Interviewer: A loop tryptophan, surrounded by binder side chains, marks this site on a DUF995 domain-containing protein from Sphingomonadales.

The target sequence is: MTIPSLISRHVPLLAGLMLASAVPAHADEAPAAALGETTRILDQRSADRLEQNTGLTLQWITWDRRGVAVINHQGDLWKLRGEQSEQGGPGKVELDGVISEIGQGYFTFRGTIRITDTPDKGRVCEQTKDWHFAVTQNRPYYRLREFEWCDGLTDYIDIYF

The starting nanobody is: QVQLVESGGGLVQPGGSLRLSCAASGRLPRYLIINWVRQPPGKGLEWVSGINLYIGSTVYADSVEGRFTIIRDNDKKMVYLQMTSLKTEDTAVYYCAKDNEKSDSDDFGLDSEGQGTQVTVSS

The predicted pose of the binder on its target:
């Protein structure tokens, strides 16, 4: 047995070099705002509606007791954190991210949407991307326009004003 | 496929009450959402209210909240719009329609085959 002579001892550089290059730190990090990122406001009335919203719903949970959609400011960047939980059950919807643009009757949300255990226990939906919310038909809410993003079910996520 | 038919319109005086019916037939999907929309004389369509039949929750336009109530009867496959404290501004043709919020259209999903039911509020 032997690693004899591989004279591989003359290759000590390889081991040291390869270890130094290996760790991509970004794989496990939560999505973060880019340095200097701001929310672009193209319509102030629509921005006021979003900031002063009256809550968040997913149609699988209830429309009668809204969850919350909280807007916090980090400089000129609007951060959105929202949730609604089923009373007496495990169903939940969660939003976490930033608002990249607000225009007339719409906004763009860059962040994570997560739906768990609704309409059925064991459902797990989670995706991080750019999402589009808009008012249509003069309704009193911004509705997510990506309707079937997870598993073929239509998810109506509404932020009321 | 579900089909919806409205009925129950009529002439009432201001302050009066009226109940509209929306009869559903065919196979009801698991998560049917039904809206009431109306068309006042000479105007475009106006959304009035909606019901999520999966959980029974309702939502209303500001102009009718507190005066109109959606009621359902699952055994009879009926949805009702109970209207109270009626005003002349409530005069319209009323339609019930399956929710078509995926469309950007102004049609509110009226292709559910209803002819609508006329409500006239006048003294």
């Amino acid at each position: 047995m032997t690693i004899p002579s591989l004279i591989s001892r003359h290759v000590p550089l390889l081991a040291g070099l390869m270890l130094a290059s290996a760790v991509p730190a970004h794989a496990d990090e939560a999505p973060a705002a880019a340095l200097g990122e701001t929310t672009r406001i193209l319509d102030q009335r629509s921005a006021d509606r979003l900031e002063q919203n009256t809550g968040l719903t997913l149609q699988w949970i209830t429309w009668d007791r809204r969850g919350v959609a909280v807007i916090n400011h980090q400089g000129d960047l609007w951060k959105l954190r929202g949730e609604q939980s089923e009373q007496g059950g495990p169903g939940k919807v969660e939003l976490d991210g930033v608002i990249s643009e607000i225009g007339q009757g719409y906004f763009t949300f860059r962040g994570t949407i997560r739906i768990t255990d609704t309409p059925d226990k064991g459902r797990v939906c989670e995706q991080t991307k750019d999402w589009h919310f808009a008012v249509t038909q003069n309704r009193p809410y911004y509705r997510l326009r990506e309707f079937e993003w997870c598993d073929g079910l239509t998810d109506y996520i509404d932020i009321y004003f | 496929q579900v089909q919806l038919v409205e009925s129950g319109g009529g002439l009432v005086q201001p302050g009066g009450s009226l109940r509209l019916s929306c009869a559903a037939s065919g196979r009801l999907p698991r998560y049917l959402i039904i809206n009431w929309v109306r068309q006042p004389p000479g105007k475009g369509l106006e959304w009035v209210s909606g019901i999520n039949l999966y959980i029974g929750s309702t939502v209303y336009a500001d102009s009718v909240e507190g005066r109109f109530t959606i009621i359902r009867d699952n055994d009879k496959k009926m949805v009702y719009l109970q209207m109270t404290s009626l005003k002349t501004e409530d005069t319209a043709v009323y339609y019930c329609a399956k929710d078509n919020e995926k469309s950007d259209s102004d049609d509110f999903g009226l292709d559910s085959e209803g002819q609508g039911t006329q409500v006239t509020v006048s003294s």

How do they meet?

Designer: Every structure and binding effect here is computed, not measured. Numbering runs sequentially along each chain, without an antibody scheme. That tryptophan is the target's W63, and the binder's I33, N52, S57 and V59 rest against it. Elsewhere, binder R30 pairs with target D120, while the nanobody's long third binding loop reaches the target's stretch from Q137 to E148.

Interviewer: What does S57K do to the binder?

Designer: It is predicted to bind worse. The serine lies against target W63 and hydrogen-bonds to its backbone and to T62 and D64. With lysine, no reliable binding pose emerges, perhaps because a long side chain cannot fit there.

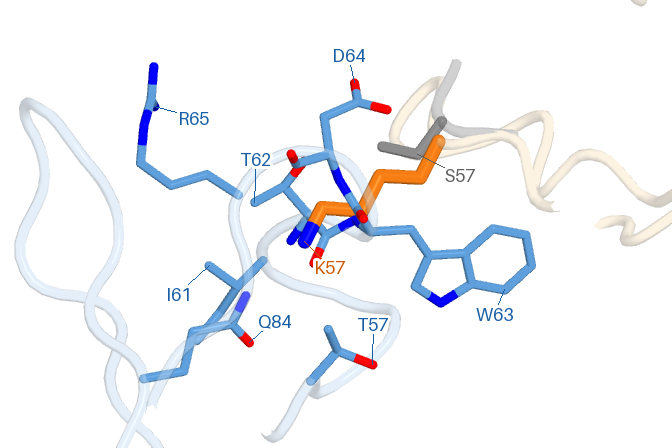
S57K overlaid on the earlier pose, with the old side chain gray, the new one orange and target residues, including T62, W63 and D64, blue. These views use one predicted model apiece and draw its polar contacts as dashes; the text follows the consensus of the predictions, so the two can differ.

Interviewer: And S57L?

Designer: It also scores below the start, and its placement is uncertain. Leucine adds bulk and lacks serine's hydrogen-bonding hydroxyl, either of which could matter.

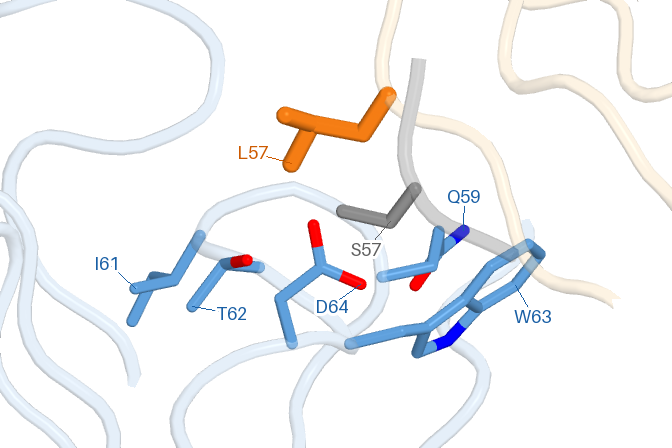
S57L beside target T62, W63 and D64.

Interviewer: What about R30N+N52Y?

Designer: The pair is predicted to be deleterious. It removes the arginine that pairs with target D120 and the asparagine that bonds to the backbone of target Q59. The resulting complex is uncertain, and neither substitution can be blamed alone. The start remains the working design.

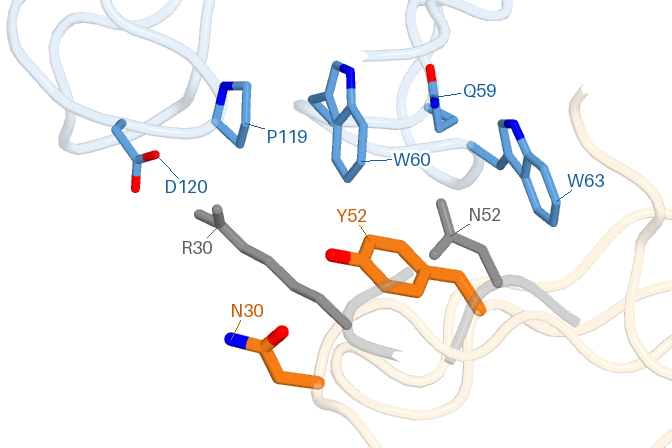
R30N+N52Y with target Q59, W63 and D120.

Interviewer: How does F108L compare?

Designer: It is predicted to be neutral and is not kept. Leucine rests on target Q137 just as phenylalanine does, and binder Y31 gains contact with target P119. The aromatic ring at 108 seems dispensable.

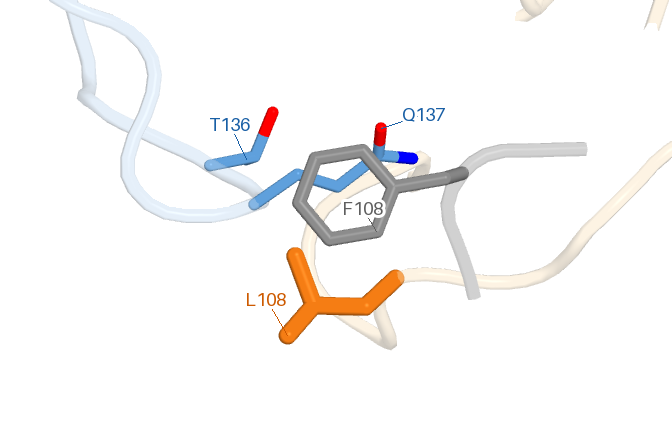
F108L near target T136 and Q137, with the old binder overlaid on the new pose.

Interviewer: How does N52T+I55K fare?

Designer: It is predicted to bind far better and becomes the working design. Threonine stays against target W63 but gives up the bond to Q59. Where isoleucine leans on target T62, lysine forms a salt bridge with E86 and a hydrogen bond to the W60 backbone. The backbone of binder T58 also gains a bond to target D64. Lysine's reach and charge plausibly help, though this step cannot separate the substitutions.

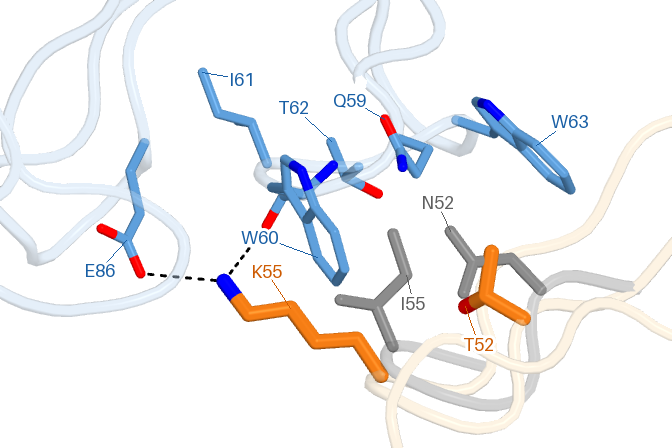
N52T+I55K among target Q59, W60, W63 and E86.

Interviewer: What happens with S57A+F108V?

Designer: It scores below the working design. Valine still meets target Q137, while alanine keeps contact with W63 but loses T62 and the bond to the W63 backbone. Hydrogen bonds from binder K55, T58 and S105 also disappear, suggesting a looser fit.

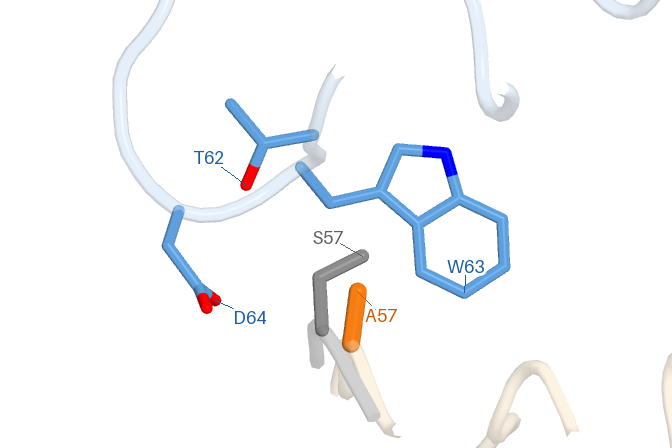
S57A beside target T62, W63 and D64.

Interviewer: And E101W?

Designer: That is expected to be a weaker binder. Glutamate touches target Y156, whereas tryptophan spreads over F147, E148 and T154 too. Binder S57 gains a hydrogen bond to target T62, and binder S105 loses one to Q137. These contacts do not clearly explain the decline.

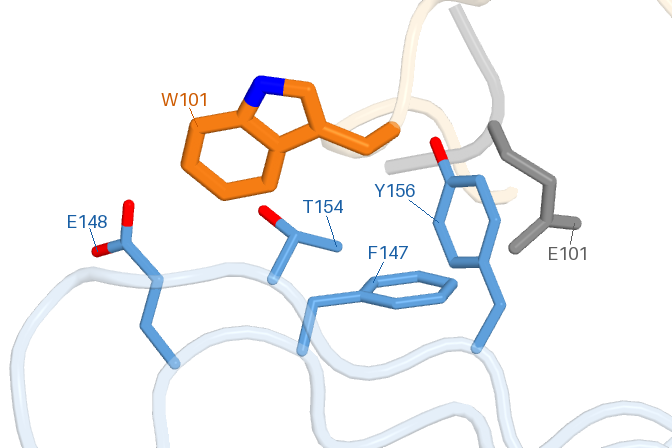
E101W with target F147, E148, T154 and Y156, the old binder overlaid on the new pose.

Interviewer: What does S57W+K102H give?

Designer: Far worse predicted binding, with no dependable pose. Tryptophan may crowd the target's W63 loop, and histidine, being mostly uncharged, is unlikely to replace lysine's salt bridge with target E148.

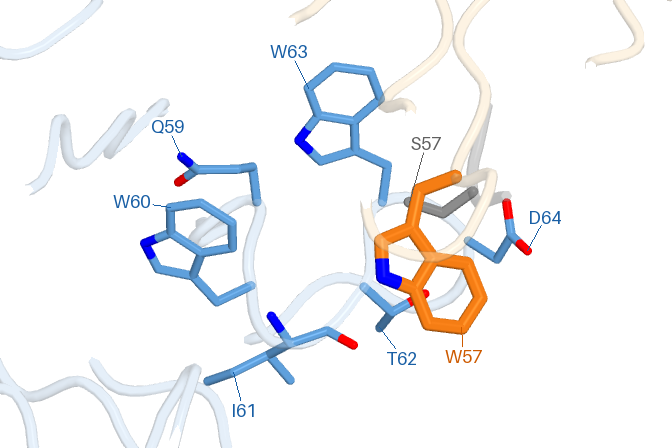
S57W by the target loop from Q59 to D64.

Interviewer: How about S57D?

Designer: It scores far below the working design. Aspartate preserves serine's contacts and adds a hydrogen bond to target T62, but brings a negative charge close to target D64. Repulsion probably outweighs the extra bonding.

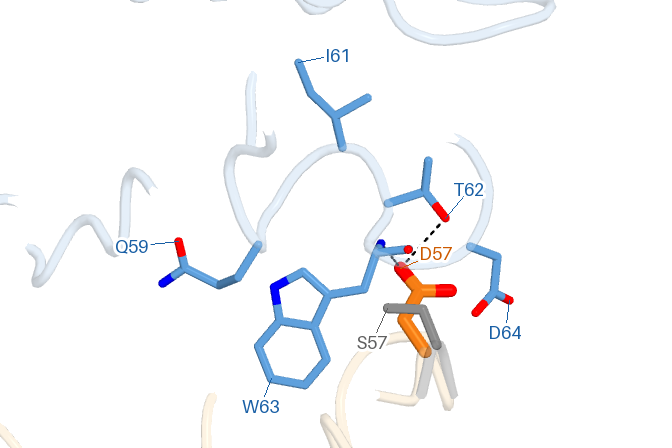
S57D near target T62, W63 and D64.

Interviewer: What is the effect of F108I?

Designer: It is predicted to be beneficial and joins the working design. Isoleucine sits against target Q137, as phenylalanine does, and binder S105 loses its backbone bond to that residue. Since leucine makes the same contact without benefit, the contacts leave this gain unexplained.

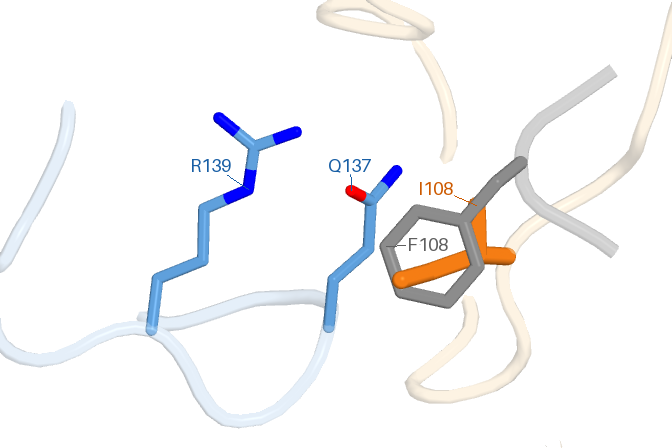
F108I with target Q137 and R139.

Interviewer: And E101A+K102W?

Designer: A far weaker binder is expected. Alanine touches target F147, T154 and Y156, but the backbone bond from position 101 to target R145 goes. Tryptophan lies against target E148 without lysine's salt bridge or its contact with F147. Binder D99 also loses a bond to target Y156. These losses may outweigh new contacts made by binder Y31.

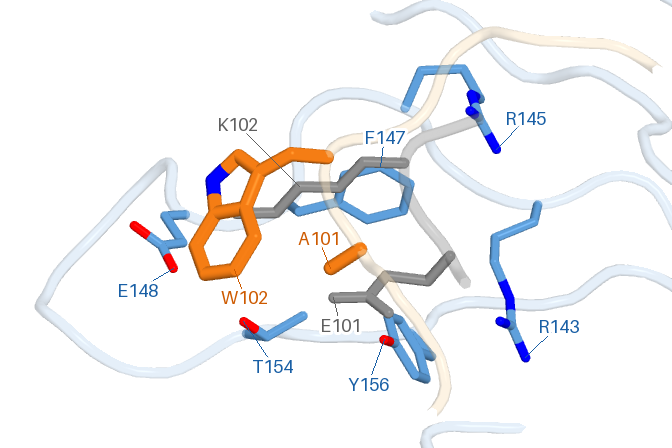
E101A+K102W among target R145, F147, E148 and Y156.

Interviewer: Where does R30G+S57Y land?

Designer: It scores far below the working design and cannot be placed with confidence. Glycine cannot pair with target D120, and tyrosine is probably too large for serine's niche beside target W63.

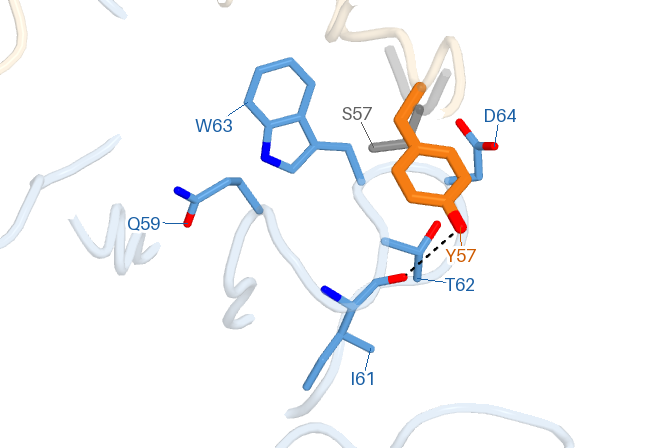
S57Y beside target T62, W63 and D64.

Interviewer: What about Y31G+G109D?

Designer: This is predicted to bind better and is carried forward. Tyrosine rests on target W60, which glycine only grazes, and position 109 has no lasting target contact before or after. Binder R30 now meets target P119, binder I33 meets Q59, and the binder's N100 backbone bonds to Y156, while its D99, E101 and K102 lose contacts. The interface may be resettling, but neither substitution can take sole credit.

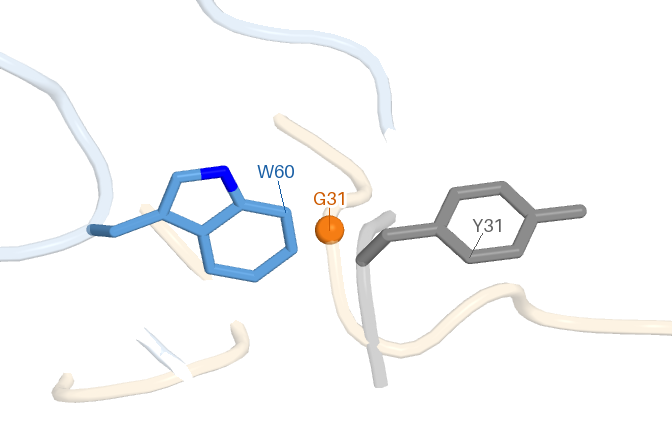
Y31G next to target W60.

Interviewer: How does R30Y+K102N do?

Designer: The step is predicted to be deleterious. Tyrosine keeps arginine's contact with target W60 and P119 but loses the salt bridge to D120. Position 102 is now marginal with either residue, so that lost charge pair is the likelier cause.

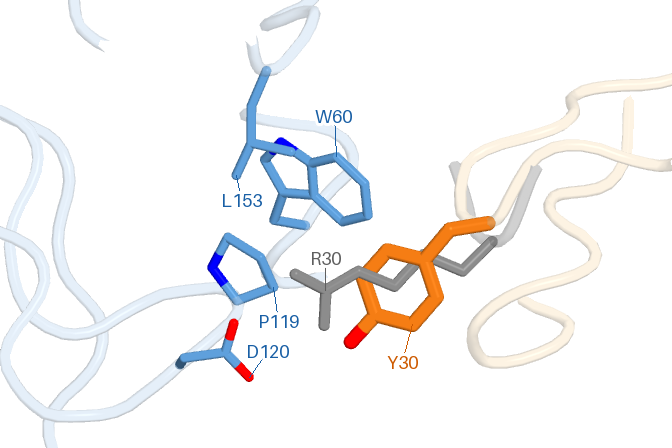
R30Y with target W60, P119 and D120.

Interviewer: And Y54R+E101A?

Designer: It scores about level, so the working design stays. Arginine preserves tyrosine's contacts with target W60 and P119 and adds a bond to the W60 backbone. Alanine touches target F147, which glutamate only brushes. Target R139 gains a salt bridge with binder D107 but loses contact with binder I108, so the changes may cancel.

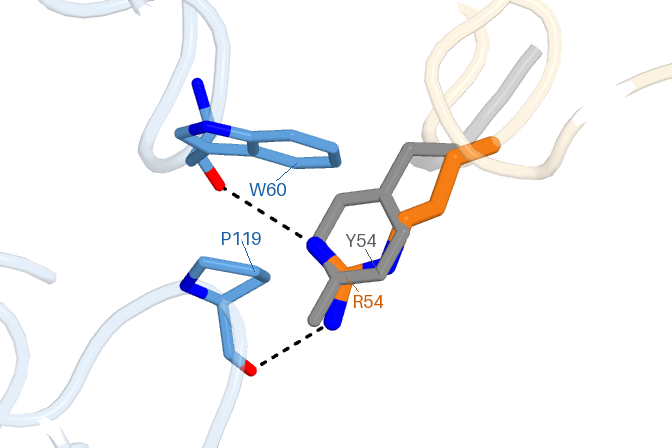
Y54R against target W60 and P119.

Interviewer: Which design comes out best overall?

Designer: The one carrying Y31G+N52T+I55K+F108I+G109D, which is predicted to bind far better than the start, with a confidently modelled interface.

Its sequence is: QVQLVESGGGLVQPGGSLRLSCAASGRLPRGLIINWVRQPPGKGLEWVSGITLYKGSTVYADSVEGRFTIIRDNDKKMVYLQMTSLKTEDTAVYYCAKDNEKSDSDDIDLDSEGQGTQVTVSS

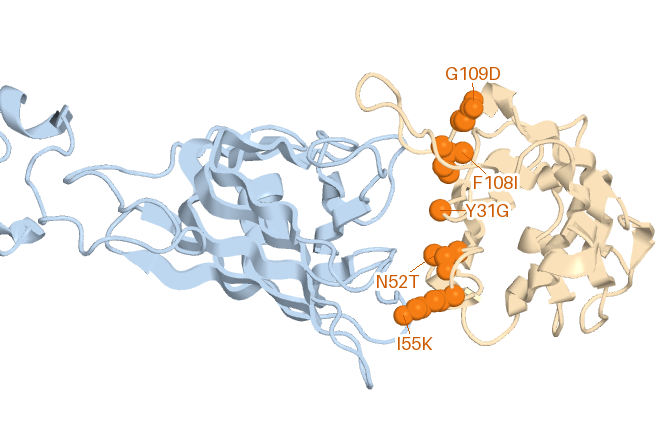
The final complex, with the target pale blue, the binder pale orange and side chains that differ from the start as orange spheres.

Interviewer: What does this target want from a binder?

Designer: The predictions favor enclosing target W63 with binder I33, T52, V59 and a small, polar S57. Every variant replacing that serine fares worse, so avoid bulk there, and negative charge beside target D64. They favor positive side chains at binder positions 30 and 55, facing target D120 and E86, and tyrosine or arginine at 54, against W60 and P119.

Across the site, the binder's acidic D99 and D107 pair with target R143 and R145, and isoleucine is preferred at 108, against Q137 and R139. Binder G31 and D109 are supported only as a pair. Variants with tryptophan at 101 or 102 are disfavored, so covering more of the target is no guarantee of better predicted binding.